Researcher: How does a nanobody hold on to a surface where leucines, prolines and tyrosines lie among charged side chains and exposed backbone? It has to cover the greasy patches without stranding polar groups. The target here is an HD/PDEase domain-containing protein from Dikarya.

Target sequence: MSSTTNDPIAEHGWTAVPLDPEAIFQGKPYLYEPGPILVKDIHFPSEDPIVAKAQQFAKEHLPPQTYNHSMRVFYWATAILHQQFPTHAAHLSPSTLALTALLHDIGTAAAFLTTTHLSFEFHGAITALHLLTPPTPTTSTTTSPTPLGSPPAPQAAQAAQAQAEAVCEAIIRHQDLGTRGSITFLGQLVQLATVYDNLGARPYLVHGATRDDVNGVFPRGGWGGCFAATIRREVGAKPWVHSTLLGGPGGEGFANAVEGNLLMAAYP

Starting nanobody: EVQLQASGGGLVQAGGSLRLSCAASRSILSTYTSGWYRQAPGKQRELVASISSRGVLFYPDSVKGRFAISRDNAENTVYLQMNSLKPEDTAVYYCNTERGNVFVFWGQGTQVTVSS

Modelled complex:
């Protein structure tokens, strides 16, 4: 019997780590020199019904540039996980990581960005939690039994509460960048991957051959401009949002940093 | 907004030395990690030196003992001293600075050419 399905702490990355990546990397660019790992060498867990549900939801709501960004984040995070953090790699669910990557920018979708007063990552996390653990109707105490032997439809897939909350926590925190306090390991991993893709942070954390391959399979399509425009639109409509922490009033510093990503500039 | 200006590149004979400078437009380097990177034609951009906000130094084996990174917080400048240069050190050299996961700033490249 594998014990991996019965330990939600390790399986979903509920381990406290420093928020400051300098502390995790001991002031070095990496703990172990990254080697090439290609998209074909990394399994995306699309056979998991909850991942399939989340992937369908992401494709339905995200434009192609944001969907491709979300897919790249999964592959950056997987490369970083296995090459820098082998102890965590032994335990962390690929499905939990895939759910987090797929859904982390869901709040930027046109259907969600300005239909709430919440910052996009907070609303995105709430949307993800509801998608992954939809509420049971309160009138269901009058039982109409489901026929025995009927497999659940893919849209009926649910995550365990610990998995869904781990995804939600990581999405809430994925732009809560800083140097003080703690975060979950899943949260730190997703921050490292998202800032790598968006800002070119810690450029040696992923091998150049991996960067070429992942960008080749999931093209950027002007992602820097796309995301910068989204930040500006959100801050313009919701001037209190969390992105102002990253770029000050109006959010321009963060949007400019995204557009100034020289690491990724050569990739279509 | 922080701007980085890299300079000091040029043509040098093998065995020679160059000193690159990366000047920041604001006084931030004491709280940021800074690095020097290089990219030769047809090759991936590679790290050649870094200095953390706390002064931790890192060098890959290809340059260890030949290159030295340093920081002058009063001048808002990060330096790369390159000694015993080899033709394989020929590349465009870039600097960056970053703090945690907050901001990443890149300088424009400066060309270093080492003739044999």
């Amino acid at each position: 019997m594998s014990s991996t399905t019965n330990d939600p702490i390790a399986e979903h990355g509920w381990t406290a780590v420093p928020l400051d990546p300098e502390a995790i990397f001991q002031g070095k660019p990496y703990l172990y020199e990254p080697g090439p790992i290609l998209v074909k060498d990394i399994h995306f867990p699309s056979e998991d019904p909850i991942v399939a549900k989340a992937q369908q939801f992401a494709k339905e709501h995200l434009p192609p540039q944001t969907y491709n960004h979300s897919m790249r984040v999964f592959y950056w995070a997987t490369a970083i996980l296995h090459q820098q953090f082998p102890t965590h790699a032994a335990h962390l669910s690929p499905s939990t990581l895939a759910l987090t990557a797929l859904l982390h920018d869901i709040g930027t979708a046109a259907a969600f960005l300005t239909t709430t007063h919440l910052s996009f990552e907070f609303h995105g996390a709430i949307t993800a939690l509801h998608l992954l653990t939809p509420p049971t109707p309160t009138t269901s105490t009058t039982t109409s039994p489901t026929p025995l032997g009927s497999p659940p439809a893919p849209q009926a897939a649910q995550a365990a509460q610990a998995q869904a909350e781990a995804v939600c926590e990581a999405i809430i925190r994925h732009q809560d960048l800083g140097t003080r306090g703690s975060i979950t390991f899943l949260g730190q991993l997703v921050q490292l991957a998202t800032v790598y893709d968006n800002l070119g942070a810690r450029p040696y954390l992923v091998h150049g051959a991996t960067r070429d391959d992942v960008n080749g399979v999931f093209p950027r399509g002007g992602w820097g401009g796309c995301f910068a425009a989204t930040i500006r639109r959100e801050v313009g409509a919701k001037p209190w949002v969390h992105s102002t922490l990253l770029g000050g009033p109006g959010g321009e510093g963060f949007a400019n940093a995204v557009e100034g990503n020289l690491l990724m500039a050569a990739y279509p | 907004e922080v701007q980085l200006q890299a300079s000091g590149g040029g043509l040098v004979q093998a065995g020679g030395s160059l000193r690159l400078s990366c000047a920041a437009s604001r006084s931030i380097l004491s709280t940021y990690t800074s690095g020097w990177y290089r990219q030769a034609p047809g090759k991936q951009r590679e790290l050649v030196a870094s200095i953390s906000s706390r002064g931790v130094l890192f060098y890959p084996d290809s340059v260890k003992g030949r290159f030295a990174i340093s920081r002058d917080n009063a001048e808002n400048t990060v330096y790369l001293q390159m000694n015993s240069l080899k033709p394989e050190d020929t590349a465009v050299y870039y600097c960056n600075t970053e703090r945690g996961n907050v901001f990443v700033f890149w300088g424009q490249g400066t060309q270093v050419t080492v003739s044999s």

Modeller: The complexes are computed models, so every binding outcome is a prediction too, with nothing measured. Numbering runs sequentially along each chain, without an antibody scheme.

Initially, the binder's CDR2 meets target E22, G27, P29 and Y30, while CDR3 reaches a largely nonpolar area around target L177, V195 and L199. Binder framework residues Y37, L47 and W106 help cover target P203 and Y204.

Researcher: What happens with G100L and F103P in CDR3?

Modeller: The mutant ranks lower than the start. L100 lies against target P21 and G178, but P103 trades phenylalanine's contact with target L246 for A257, and binder N101 and V102 lose nonpolar contacts. Both swaps restrict the backbone, so either could be distorting the loop.

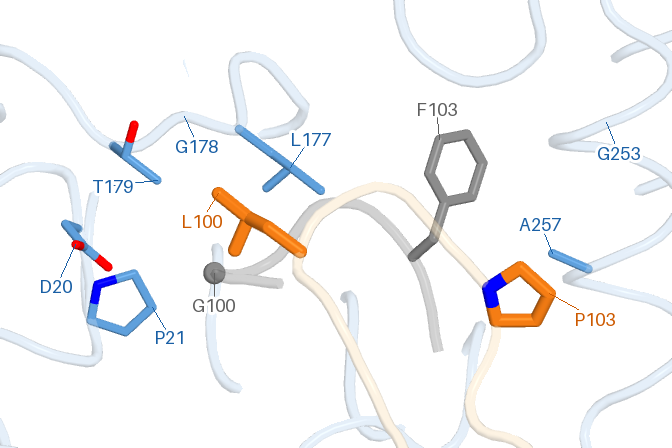
G100L and F103P near target P21, G178 and A257, with old side chains gray, new ones orange and target residues blue. Each close-up shows one of several predicted models, with close polar atoms joined by dashes; the text goes by what most predictions agree on, which may be fewer bonds.

Researcher: And N101V alone?

Modeller: It comes out behind in the prediction. Asparagine touches target P21, L177 and V195 and hydrogen-bonds to Q188 and Q191. Valine gives up those bonds and P21, reaching target L199 and A201 instead. The binder shifts, and its E98 leaves target R202, suggesting that valine fits at a cost elsewhere.

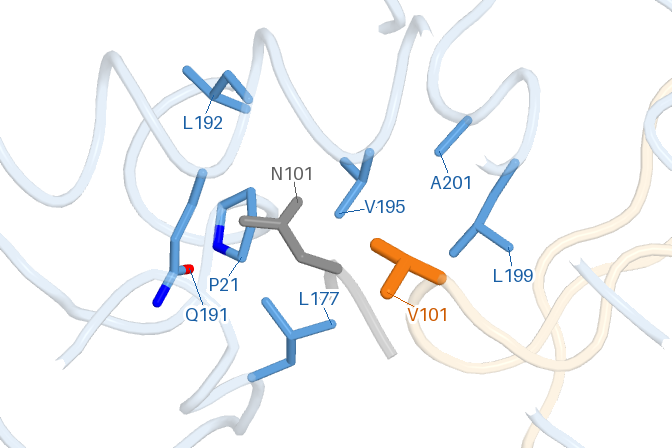
N101V among target L177, Q191, V195 and L199.

Researcher: What about F58H, G100S and V102R together?

Modeller: They rank about level with the start, which remains the parent sequence. In CDR2, H58 still covers target P29 and Y30 and adds a hydrogen bond to Y30. R102 keeps valine's contact with target L177 and bonds to its backbone, while S100 grazes target T179. The new bonds may only repay the cost of shedding water.

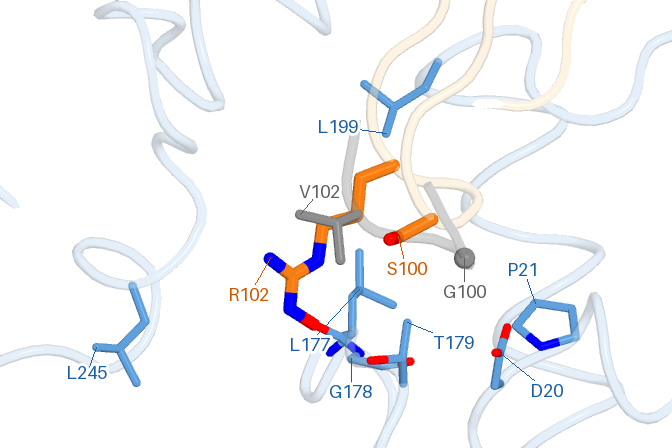
V102R and G100S near target L177, G178 and T179.

Researcher: How does S52T in CDR2 fare?

Modeller: It is predicted to impair binding severely. Serine sits against target E22 and G27, hydrogen-bonding to E22. With threonine, no reliable complex emerges. Since the hydroxyl is retained, the likely trouble is too little room for the added methyl.

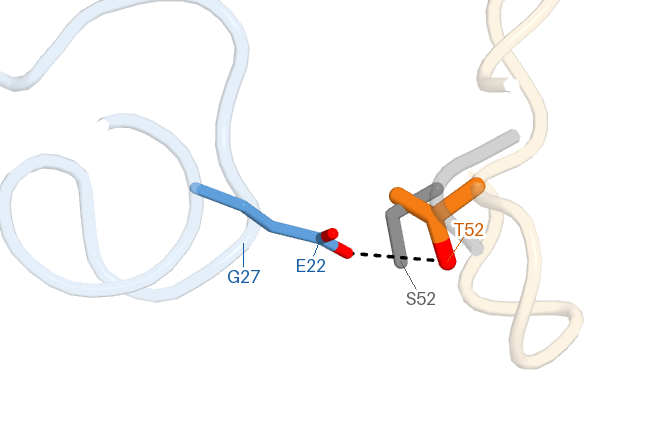
S52T beside target E22 and G27.

Researcher: And S52L with N101R?

Modeller: That mutant ranks far lower, and its placement is uncertain. Leucine removes the hydroxyl that bonds to target E22, while arginine brings a long, charged chain to where asparagine meets target L177 and V195. Either could be responsible.

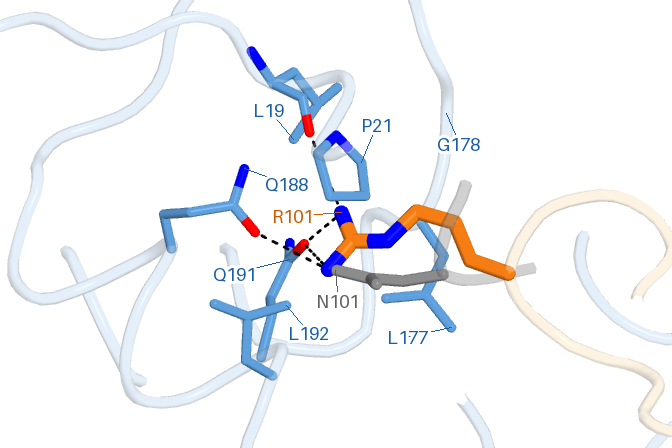
N101R near target P21, L177, Q188 and Q191.

Researcher: What does G100S do by itself?

Modeller: Predicted binding is essentially unchanged, and the swap is not kept. Glycine skims target P21, whereas serine skims G178 and T179, and binder N101 slips off P21. A small side chain seems tolerated here.

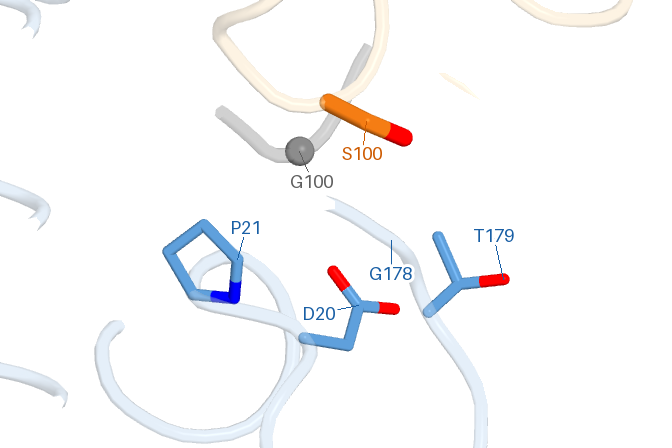
G100S near target P21, G178 and T179.

Researcher: What of R54I and V56A in CDR2, with N96E in CDR3?

Modeller: They come out far behind in the prediction, without a dependable binding geometry. In the parent sequence, R54 is just within reach of target E22, V56 rests on G27, and N96 brushes P203. Losing a positive charge near E22, shrinking the valine or burying an acid might each hurt.

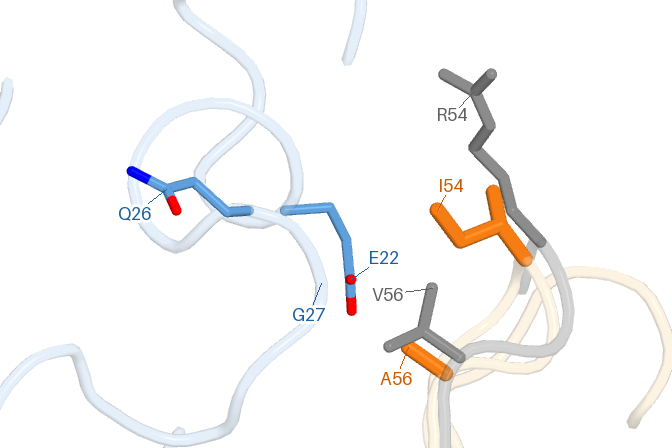
V56A and R54I near target E22, Q26 and G27.

Researcher: And F58M with R99Y?

Modeller: The pair ranks far lower. Methionine removes the flat ring lying on target P29 and Y30, and tyrosine replaces a CDR3 arginine that hardly reaches target T179. Rings often stack well on proline, but the mutant's structure is too uncertain to assign blame.

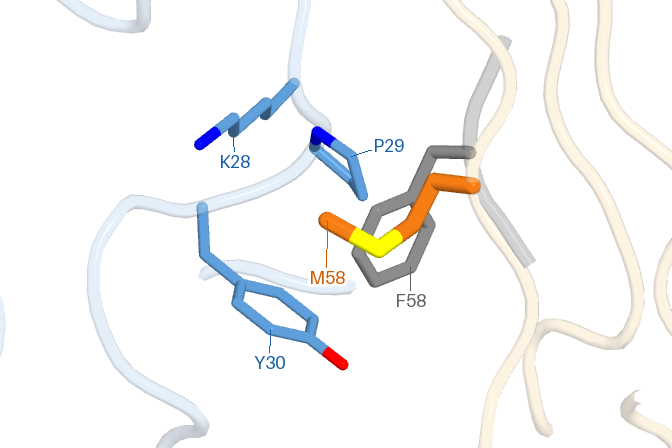
F58M beside target K28, P29 and Y30.

Researcher: Suppose G100S is paired with N101L?

Modeller: This is predicted to improve binding, and the mutant becomes the parent sequence. L101 gives up asparagine's hydrogen bonds and settles against target P21, L177 and G178, while S100 has no lasting contact. Binder F103 gains target A257, though binder E98 and V102 lose some packing.

Since G100S alone is neutral, leucine probably supplies the gain. Valine is also nonpolar yet ranks lower, so reach and shape appear to matter.

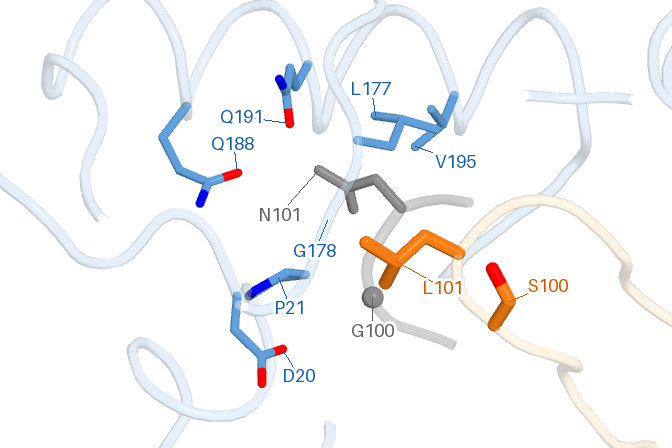
N101L and G100S near target P21, L177 and G178.

Researcher: What about S50A in CDR2?

Modeller: It ranks higher and joins the parent sequence. Serine only grazes target P29, while alanine sits against it. Dropping the hydroxyl plausibly gives the proline's hydrocarbon ring a more compatible neighbour, with no polar group to satisfy.

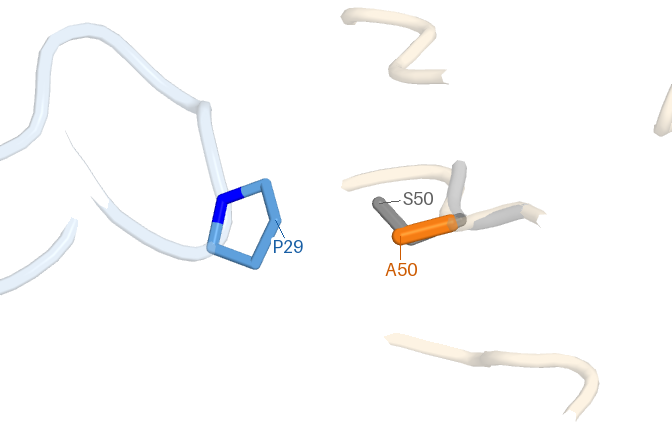
S50A beside target P29.

Researcher: How do F58H and V102R fare on this background?

Modeller: They come out far behind in the prediction. H58 gains a hydrogen bond to target Y30 but loses K28, which F58 now touches. V102 lies against target L199 and L246, and arginine exchanges L199 for L177. The binder shifts, its L101 leaving target G178 and its F103 leaving G253 and A257. That lost packing may outweigh a new salt bridge from binder E98 to target R202.

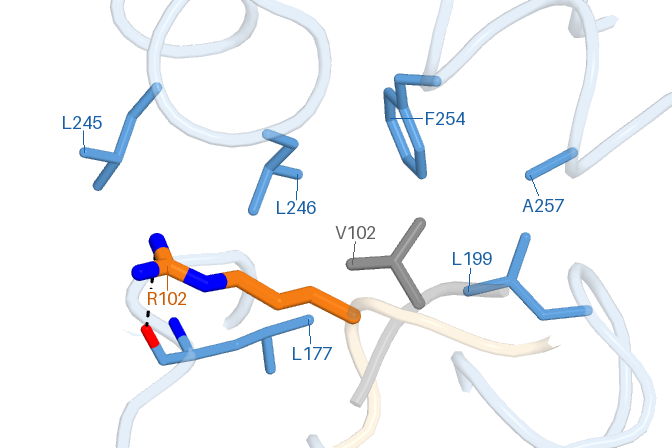
V102R among target L177, L199 and L246.

Researcher: And V56I with F58H?

Modeller: That mutant ranks far lower. I56 touches target G27 as valine does, while H58 retains target P29 and Y30, loses K28 and forms no hydrogen bond. Binder F103 loses target G253, but binder R54 gains a salt bridge to target E22. These mixed changes don't explain so large a drop.

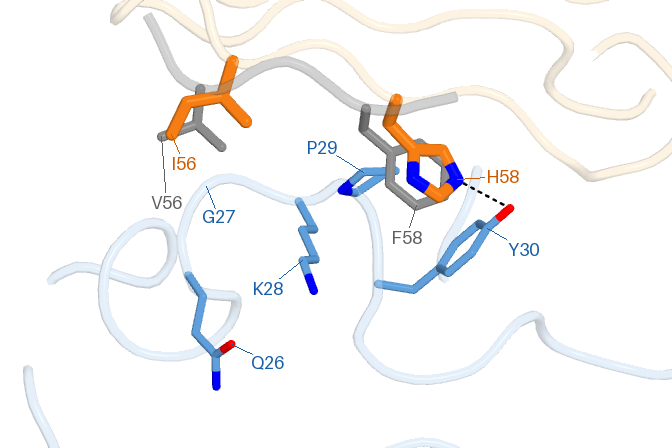
F58H and V56I along target G27, K28, P29 and Y30.

Researcher: What if V56I, F58H and V102R are combined?

Modeller: The combination is predicted to impair binding, though less severely. I56 stays on target G27, H58 bonds to Y30, and R102 bonds to the backbone of target L245. However, binder S53 loses its bond to target E22, and binder L101 and F103 lose some packing. The added hydrogen bonds apparently fail to compensate.

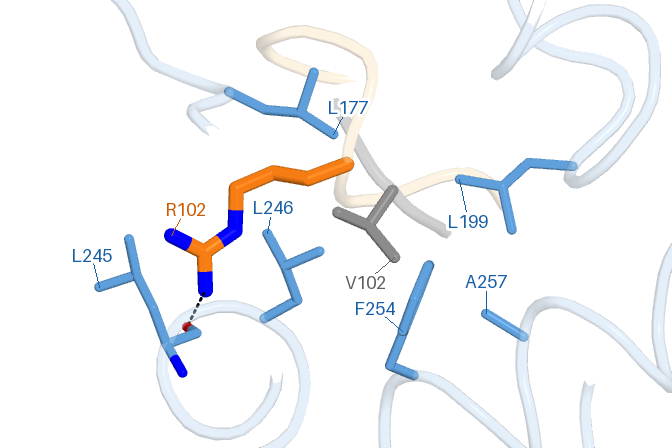
V102R near target L177, L245 and L246.

Researcher: And just V56I and V102R?

Modeller: They rank far below the parent sequence. I56 only brushes target Q26 and G27, and binder A50 lifts off P29. R102 again bonds to target L245, while binder L101 loses G178 and F103 loses G253. Both loops seem less well seated, even with F58 retained.

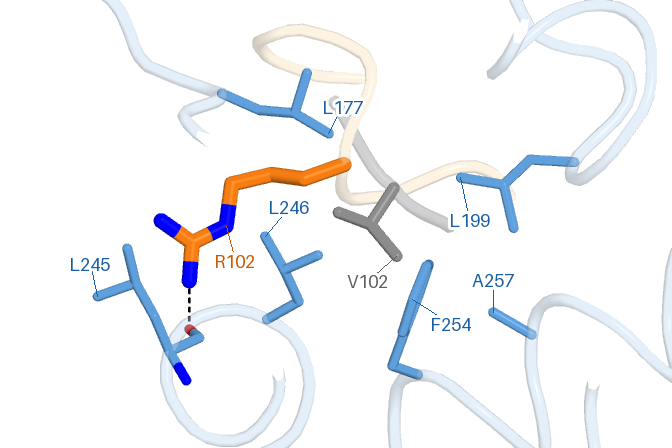
V102R with target L199, L245 and L246.

Researcher: What comes of S52L with V102F?

Modeller: Binding is predicted to be greatly impaired, and no trustworthy arrangement emerges. Both swaps add bulk, one where serine meets target G27 and the other where valine meets target L199 and L246. Crowding at binder position 52 would fit the earlier mutants, but phenylalanine may contribute.

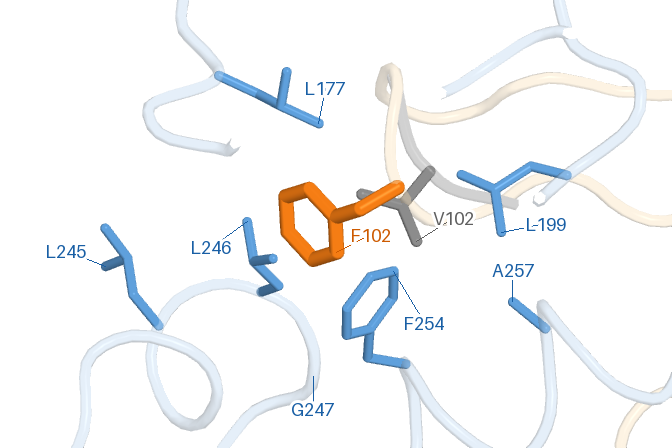
V102F among target L199, L246 and F254.

Researcher: How about T33L in CDR1, with S52T and F58M?

Modeller: This mutant comes out far behind in the prediction, with no clear placement. T33 lightly touches target E22 and Y204, S52 meets G27, and F58 covers K28 through Y30. S52T alone is very damaging in the starting design and may suffice here.

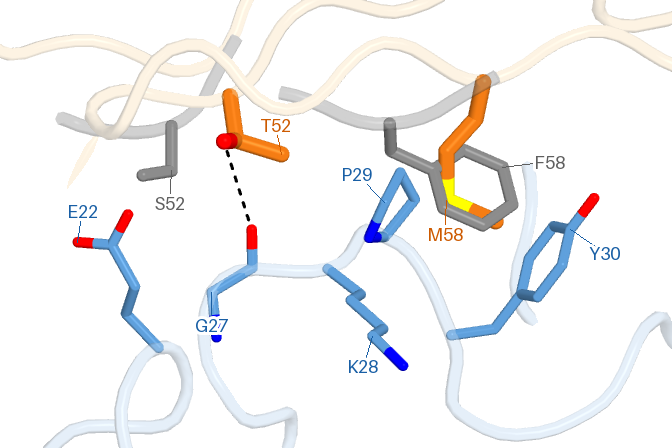
F58M and S52T near target E22, G27, P29 and Y30.

Researcher: And F58H, R99N and V102R?

Modeller: The mutant ranks higher, and all three swaps are kept. H58 hydrogen-bonds to target Y30. R102 leaves valine's place by target L199 and L246 to lie along P21, L177 and V195, bonding to the backbone of L177 and G178. Binder L101 gives up target P21 and G178, while binder F103 gains F254 and R54 forms a salt bridge with E22.

Neither R99 nor N99 holds a steady target contact, yet R99N is all that separates this mutant from the much lower-ranked F58H and V102R pair. Removing a nearby positive charge may let CDR3 arrange itself around the new arginine.

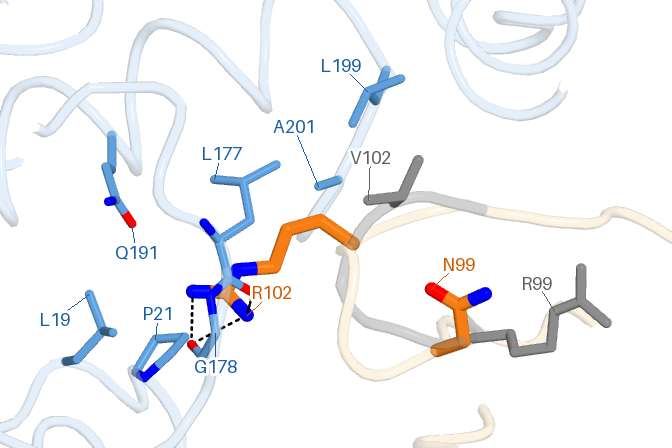
V102R and R99N near target P21, L177 and G178.

Researcher: Which design is best overall?

Modeller: That one, which ranks far above the start and has a confidently predicted interface. It carries S50A, F58H, R99N, G100S, N101L and V102R.

Final sequence: EVQLQASGGGLVQAGGSLRLSCAASRSILSTYTSGWYRQAPGKQRELVAAISSRGVLHYPDSVKGRFAISRDNAENTVYLQMNSLKPEDTAVYYCNTENSLRFVFWGQGTQVTVSS

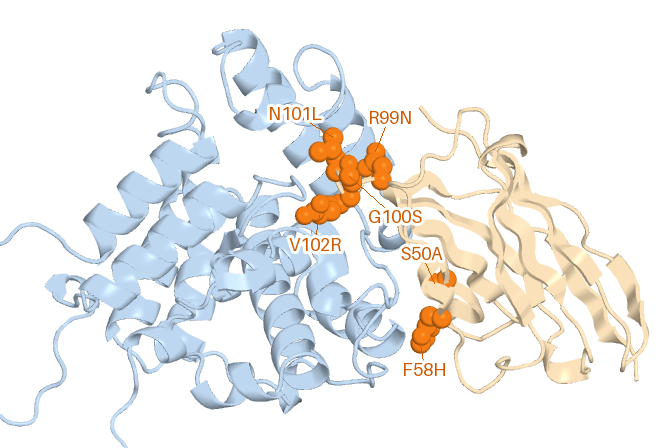
The whole final complex, with the target pale blue, the binder pale orange and side chains that differ from the start as orange spheres.

Researcher: So what does this target want from a binder?

Modeller: In CDR2, the predictions favor alanine at 50 against target P29, a small serine at 52 beside G27, and a ring at 58 over P29 and Y30. Binder S53 and R54 supply polar partners for target E22.

In CDR3, they favor leucine at 101 against target L177, with binder F103 covering the patch around L199 and F254. Arginine at 102 offers both a hydrocarbon stem and hydrogen bonds to backbone, but it and H58 come out ahead only alongside N99. The binder's unchanged framework completes the interface, with Y37, L47 and W106 around target P203 and Y204, and Q44 bonding to D212.

The predictions argue against enlarging binder position 52 or putting valine at 101. Mutants carrying M58, P103 or a replacement for V56 also rank lower, though none of those swaps is isolated. Above all, they disfavor new polar bonds that come at the expense of the surrounding packing.